Side-chain swaps in a minibinder against an ArsR family transcriptional regulator

The starting design is an 84-residue minibinder that lays two helices against its target, an ArsR family transcriptional regulator. All structures and binding outcomes described here are computed, and none has been measured.

Target sequence: METEKGPGRESEKGPEQDLLADDDPRGEQLPQPDAADIELVKVLHALGDPVRLWLLKVYADGGQYSCKPGALGLDHLHKSTVSHHMRTLRESGVTSTRVVGRNRYVRLRREDLDARFPGLLDALIKSLPY

Starting design: QAFAFGGESSEQAQYNFLSEQLVALDEKAKRLRRMRAEGESEEAIKEIERQIRNMSRVLSEMLEQSGGKFPDLEEFFRNIMANI

Computed backbone of the complex, before any changes:
Amino acid sequence: METEKGPGRESEKGPEQDLLADDDPRGEQLPQPDAADIELVKVLHALGDPVRLWLLKVYADGGQYSCKPGALGLDHLHKSTVSHHMRTLRESGVTSTRVVGRNRYVRLRREDLDARFPGLLDALIKSLPY
Amino acid sequence: QAFAFGGESSEQAQYNFLSEQLVALDEKAKRLRRMRAEGESEEAIKEIERQIRNMSRVLSEMLEQSGGKFPDLEEFFRNIMANI
Repeated sequence: METEKGPGRESEKGPEQDLLADDDPRGEQLPQPDAADIELVKVLHALGDPVRLWLLKVYADGGQYSCKPGALGLDHLHKSTVSHHMRTLRESGVTSTRVVGRNRYVRLRREDLDARFPGLLDALIKSLPY
Repeated sequence: QAFAFGGESSEQAQYNFLSEQLVALDEKAKRLRRMRAEGESEEAIKEIERQIRNMSRVLSEMLEQSGGKFPDLEEFFRNIMANI
């Protein structure tokens, strides 16, 4: 039966892309607040931590980053610690996470944050010492 | 930190984190040198080079934004980068 399924397999892009396009529709987005529901106090609390400020600066270049520990400069931390920080950023509305196959890709919700709090994100990225 | 016992100030937490990231960067730089000497694949070398580039960018920004508060960490960073 069956053997030449090669063409059907190629319709999906490889899961190990370093960068996904911002408008790439692939995968499922993990739960996050709607843009209109993002609260300033929760954003500031989420960024009141050295690891999460580190992650903010990693994502500041606008890329969608794999959650692999080496890509984040955090492979010396316990995985559950990194996962907690990622969830905290997502639940505050600072980042969004897309699940593509077995991989997760994280990006900064720059457009939503800029619309909600004009000038805040740039000030945090450029001015905070950690 | 004035009267704090144990040094739990925000400044101490900042110092401890930056120090941890510098140690991690130094370990990656040492690993890169070993990988080059041992002839590891171009793909593996490019991956660790990308990780070092990203970490060094963020560390450079954070140290500069610290306004000279941690001159020993700045020296450590310079020494790491001089050996890459």

Binder residues F17 and Q21 on helix 1, and M55, V58, L59 and M62 on helix 2, gather around target W54. To one side, binder K28 pairs with target D75; to the other, binder Q14 and Q65 meet the target's C-terminal stretch. Each step makes its swaps in the running best, initially the starting design.

1. A13Q/A24L enlarges two helix 1 alanines: A13, which grazes target P50, and A24, which rests against target H76. For binding to the target, the pair is predicted to be severely detrimental. No reliable pose emerges. Crowding is plausible, although this step cannot assign it to either swap.

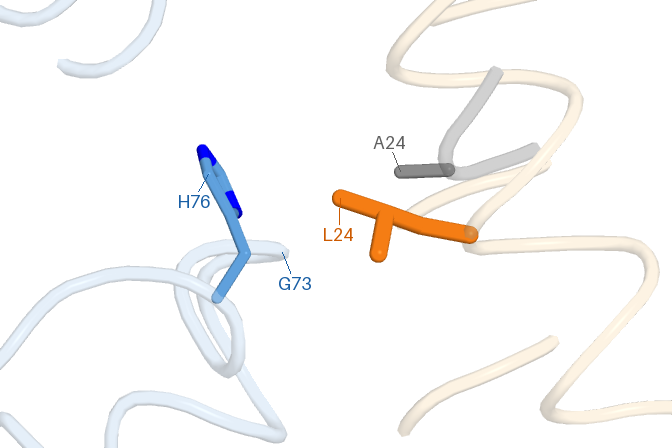
A24L beside target G73 and H76, with the old side chain in gray, the new one in orange and target residues in blue. Only one of the repeated predictions is pictured each time, with dashes for its possible hydrogen bonds; the discussion ignores those that don't recur across predictions.

2. F17Y/M62L alters F17, which touches target P50, V51 and W54, and M62, which touches target W54, K57 and Y130. The variant is predicted to bind far less strongly than the running best. Its placement is uncertain. Burying a tyrosine hydroxyl may be costly, and branched leucine may fit less well than flexible methionine.

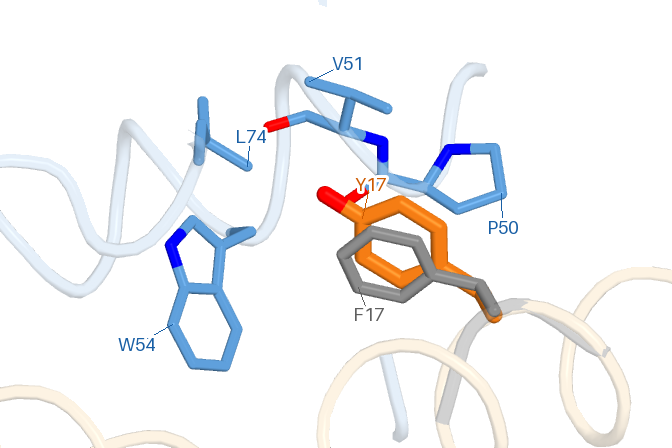
F17Y overlaid on the earlier pose, with target P50, V51, W54 and L74.

3. K28H replaces the helix 1 lysine that forms a salt bridge with target D75. With this swap, predicted binding suffers greatly. No dependable complex results, perhaps because histidine, shorter and mostly uncharged, is a poor partner for the aspartate.

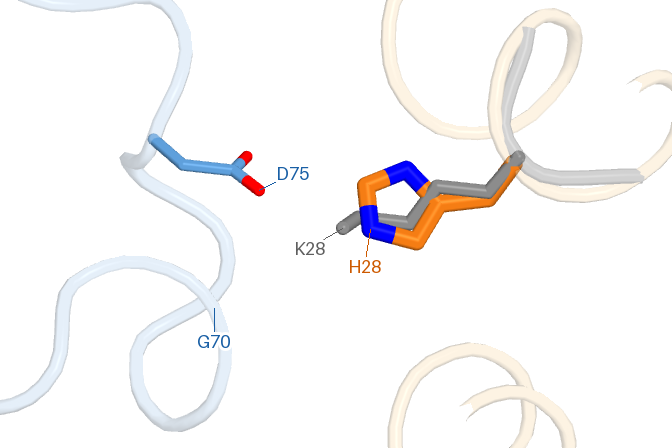
K28H overlaid on the earlier pose, with target G70 and D75.

4. A24L, now alone, changes the alanine next to target H76. The sequence containing it is predicted to bind much more loosely. The binder finds no convincing pose, which suggests that there is little room here. This swap would suffice to account for step 1.

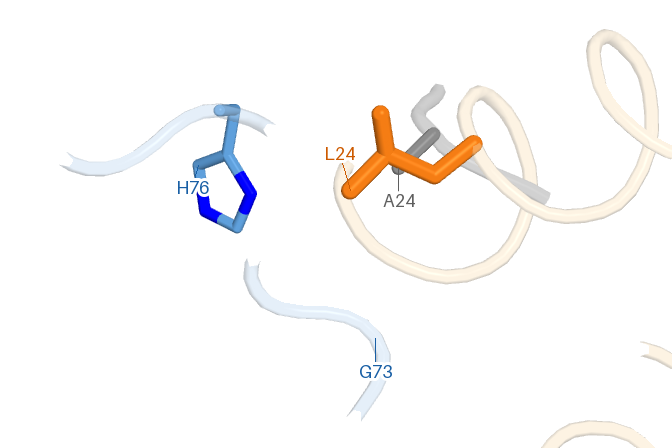
A24L with target G73 and H76.

5. Consider L59R, at a helix 2 leucine lying against target W54. Relative to the running best, computed affinity is sharply lowered. No trustworthy arrangement is found. The likely cost is that of placing a charge in the nonpolar cluster around the tryptophan.

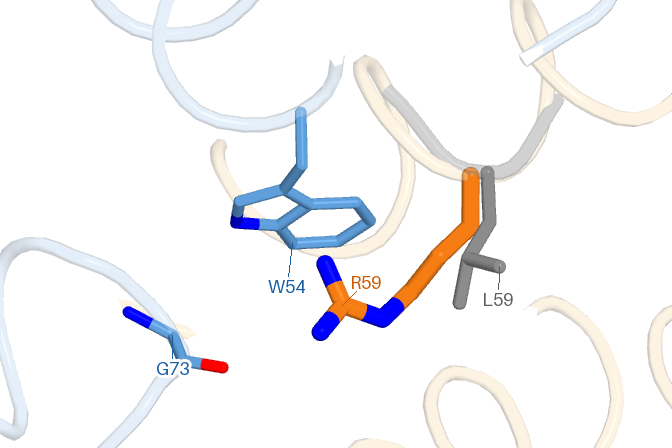
L59R overlaid on the earlier pose, with target W54 and G73.

6. M55D/Q65N shortens two helix 2 residues. M55 contacts target W54 and G73, while Q65 touches target P129 and hydrogen-bonds to target K57 and the backbone of I125 and K126. For predicted binding, the pair is highly detrimental. The pose is unresolved. Aspartate may be hard to bury, asparagine may fall short of its partners, or both.

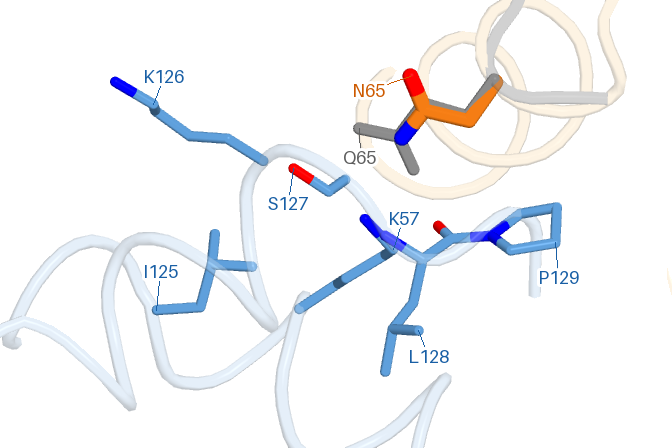
Q65N overlaid on the earlier pose, with target K57 and I125 through P129.

7. Q51E puts a charge on a helix 2 residue that touches target G70. The variant is predicted to bind more strongly and becomes the running best. E51 keeps that contact, and binder R57 gains a salt bridge with target D61. The bridge may help, but the local contacts do not explain the gain, since E51 lies near the like charge of target D75.

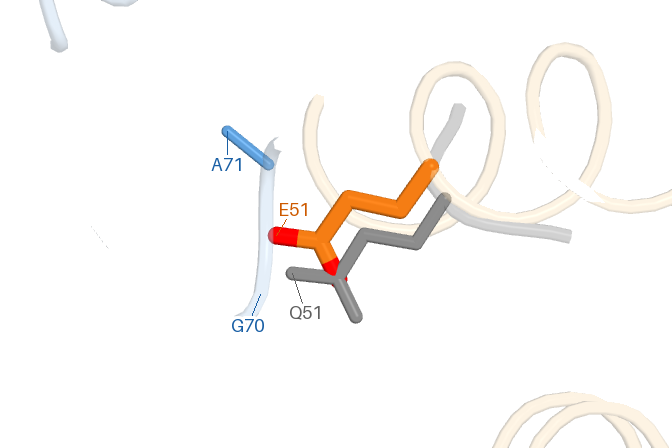
Q51E with target G70 and A71.

8. M62Y introduces an aromatic ring where methionine meets target W54, K57 and Y130. Here, modelled binding suffers badly. Y62 keeps those neighbours, reaches target P129 and hydrogen-bonds to the backbone of target W54, while binder E61 pairs with target K57. However, binder R57 loses its bridge to target D61, and binder Q65 its hydrogen bond to target K57. These losses may outweigh the gains.

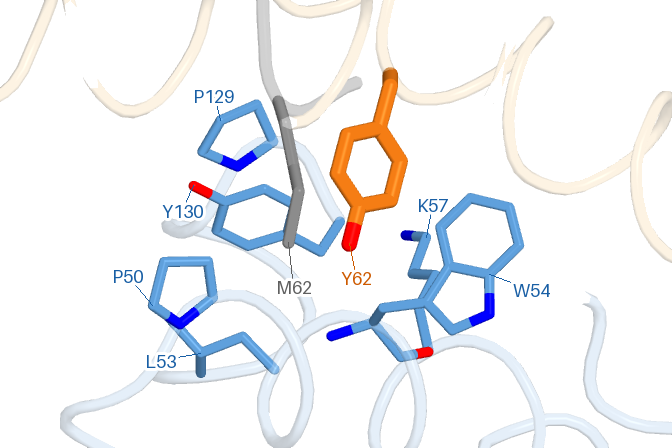
M62Y with target P50, L53, W54, K57, P129 and Y130.

9. Q14K/A24V/E47L changes Q14, beside target Y130, A24, beside target H76, and E47, a helix 2 residue without lasting target contact. This sequence is expected to bind far more loosely. It cannot be placed with confidence. The result fits a shortage of space at binder position 24, but the other swaps could contribute.

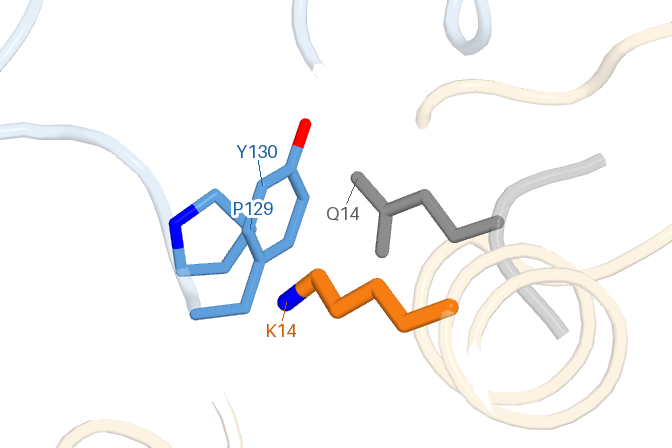
Q14K with target P129 and Y130.

10. Consider F17Y/E43D/S66A. F17 covers target P50, V51 and W54; on helix 2, E43 has no consistent partner and S66 only brushes target Y130. Predicted affinity is greatly lowered, and no clear pose is obtained. F17Y is shared with step 2, which casts suspicion on its hydroxyl, although neither step isolates it.

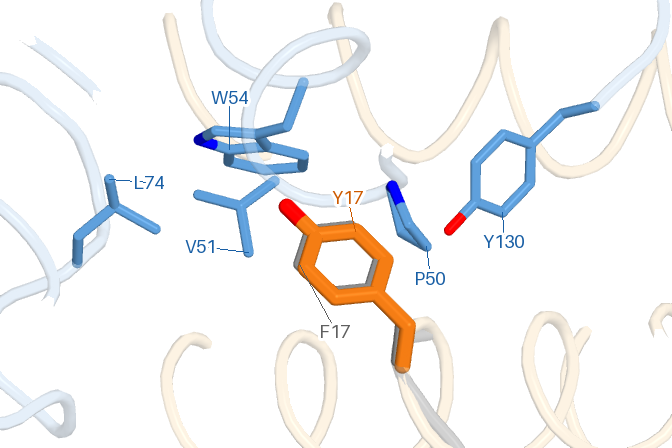
F17Y overlaid on the earlier pose, with target P50, V51, W54, L74 and Y130.

11. N54T/M62Y combines a swap at helix 2 residue N54, which skims target Y65 and A71, with one at M62, which lies against target W54, K57 and Y130. For predicted binding, the pair is strongly beneficial, and both swaps are carried forward. T54 settles against target V58 and Y65, while Y62 keeps the methionine's neighbours and hydrogen-bonds to the backbone of target W54. Only N54T separates this variant from step 8, so threonine is decisive when Y62 is present, perhaps because its methyl group seats the helix better. Whether it helps alone is untested.

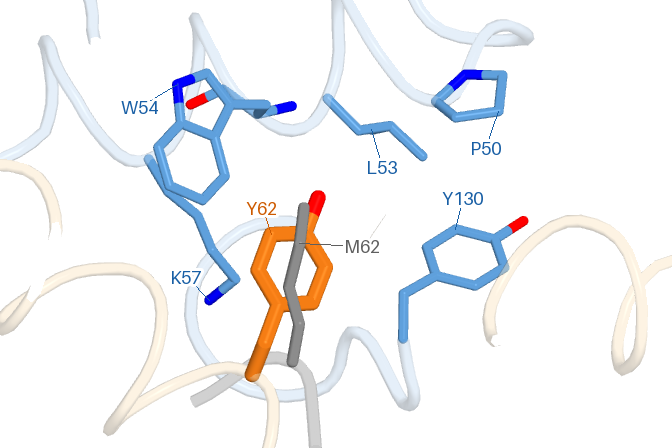
M62Y with target P50, L53, W54, K57 and Y130.

12. S10A/A13N/Q14A alters the start of helix 1. S10 and A13 make no persistent contact, whereas Q14 touches target Y130 and hydrogen-bonds to the backbone of target P129. The variant binds more strongly in the model and becomes the running best. All three new residues contact target Y130, binder F17 reaches target P129, and binder Y62 reaches target L128. A closer fit of the target's tail may repay the lost hydrogen bond, though no single swap can be credited.

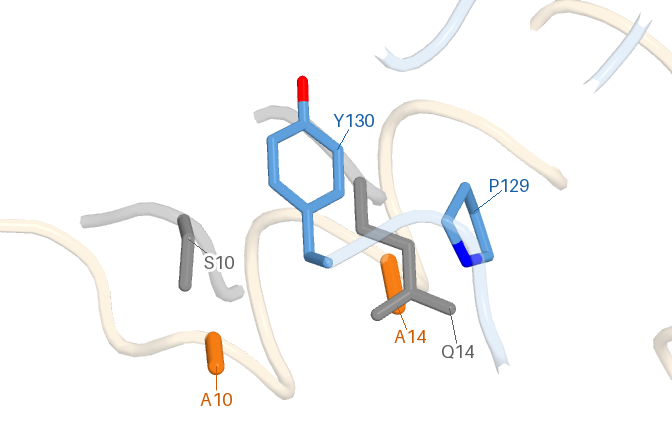
Q14A and S10A with target P129 and Y130.

13. A14Y/F17W/E61N changes A14, against target Y130, F17, against target P50, V51, W54 and P129, and E61, the helix 2 partner of target K57. With these swaps, computed binding suffers severely. No credible pose remains. The larger rings may crowd the target's tail, and asparagine cannot keep the salt bridge.

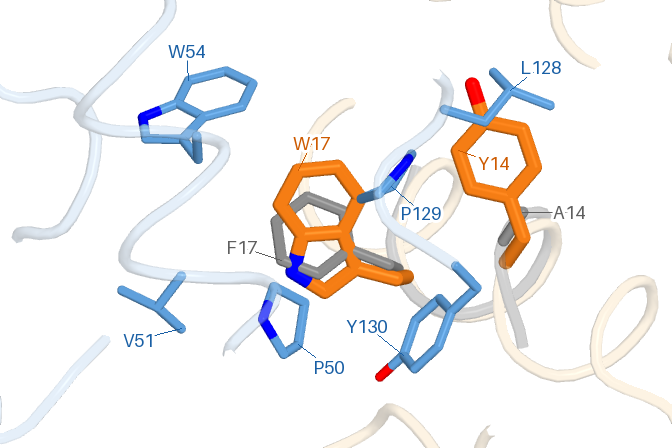
F17W and A14Y overlaid on the earlier pose, with target P50, V51, W54 and L128 through Y130.

14. R57F replaces a helix 2 arginine that forms a salt bridge with target D61 and hydrogen-bonds to target Y65 and the backbone of target K57 and V58. The resulting sequence is predicted to bind much more loosely. F57 finds no stable contact and the binder shifts. Its K69 now touches target Y130, but its N13, F17 and E61 part from target Y130, P129 and K57, respectively. The arginine's polar network, which phenylalanine cannot reproduce, probably anchors the pose.

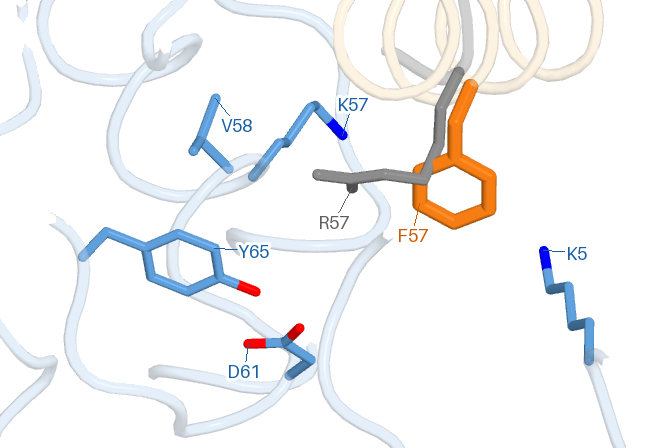
R57F with target K5, K57, V58, D61 and Y65.

15. Consider A10L/K28R, at the helix 1 residues that touch target Y130 and pair with target D75, respectively. Expected affinity falls far below that of the running best. Both interactions survive, R28 hydrogen-bonds to the backbone of target G70, and binder Q65 reaches target L128. Yet binder F17 leaves target P129, and binder A24 leaves target H76. The bulkier residues may disturb the helix's seating, but the contacts do not readily explain so large a loss.

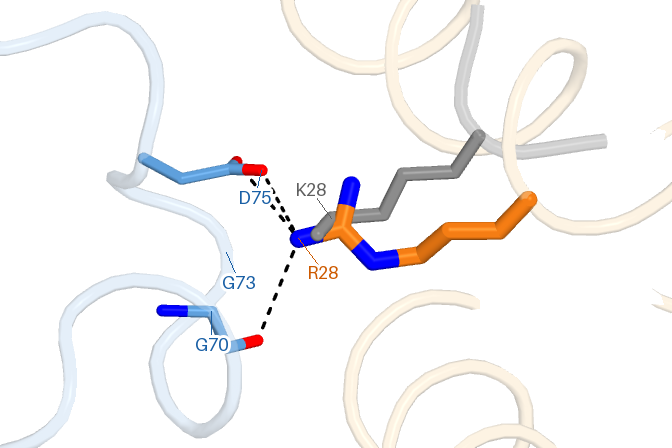
K28R with target G70, G73 and D75.

16. N13K/E51R puts positive charges in place of N13, next to target Y130, and E51, which touches target G70 and A71 near D75. For binding, the pair is predicted to be very detrimental. K13 merely grazes target P50, and R51 retains only target G70. The pose moves, creating contacts with target L74, L128 and Y130 but separating binder F17, E61 and Y62 from target P129, K57 and W54, respectively. Either swap could be responsible; removing an apparent repulsion does not guarantee a gain.

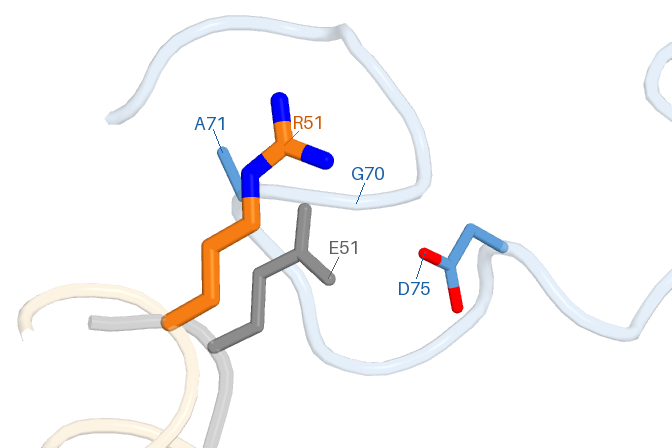
E51R with target G70, A71 and D75.

17. M55L/R57N/Q65I runs along helix 2. M55 touches target W54 and G73, R57 holds the network around target D61, and Q65 engages target K57, I125 and K126. The variant is predicted to bind far less strongly than the running best, and its pose is undetermined. Lost polar interactions are a plausible cause, consistent with steps 6 and 14, but the swaps cannot be separated.

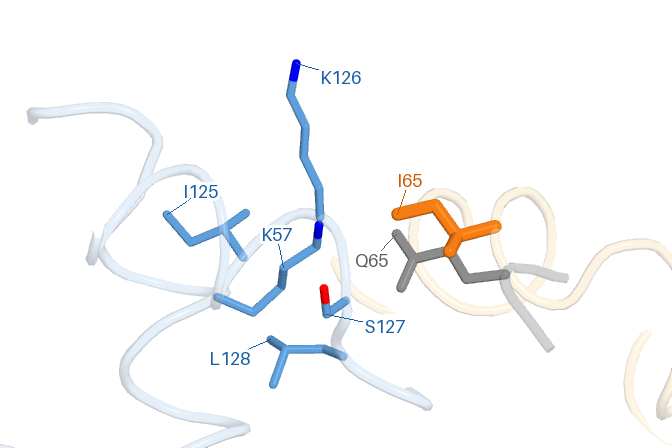
Q65I with target K57 and I125 through L128.

The best design overall is that of step 12, carrying S10A/A13N/Q14A/Q51E/N54T/M62Y. It is predicted to bind far better than the starting design, and its interface is modelled with confidence.

Final design: QAFAFGGESAEQNAYNFLSEQLVALDEKAKRLRRMRAEGESEEAIKEIEREIRTMSRVLSEYLEQSGGKFPDLEEFFRNIMANI

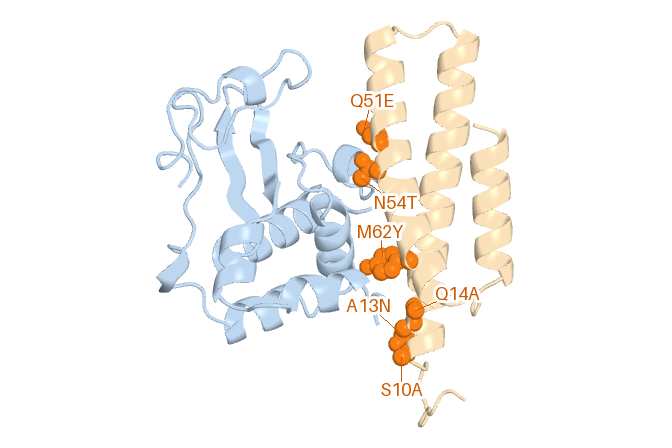
The final complex, with the target in pale blue, the binder in pale orange and side chains that differ from the start as orange spheres.

The predictions favor a largely nonpolar enclosure for target W54, built from binder F17, M55, V58 and L59, with Q21 adding hydrogen bonds at its edge. Binder Y62 is favored when accompanied by T54, which meets target V58. Around this core, long polar side chains suit the target: binder K28 for target D75, binder R57 for target D61 and Y65, and binder E61 and Q65 for target K57. Glutamate is preferred to glutamine at binder position 51. Compact residues fit best at binder position 24, against target H76, and as a group at positions 10, 13 and 14, against target Y130.

The clearest things to avoid in the binder, each disfavored as a single swap, are leucine's bulk at 24, histidine at 28, phenylalanine at 57, a positive charge at 59, and Y62 without T54. Larger aromatics at 17, and replacements for M55 or Q65, also look unfavorable, although that evidence comes only from combined swaps.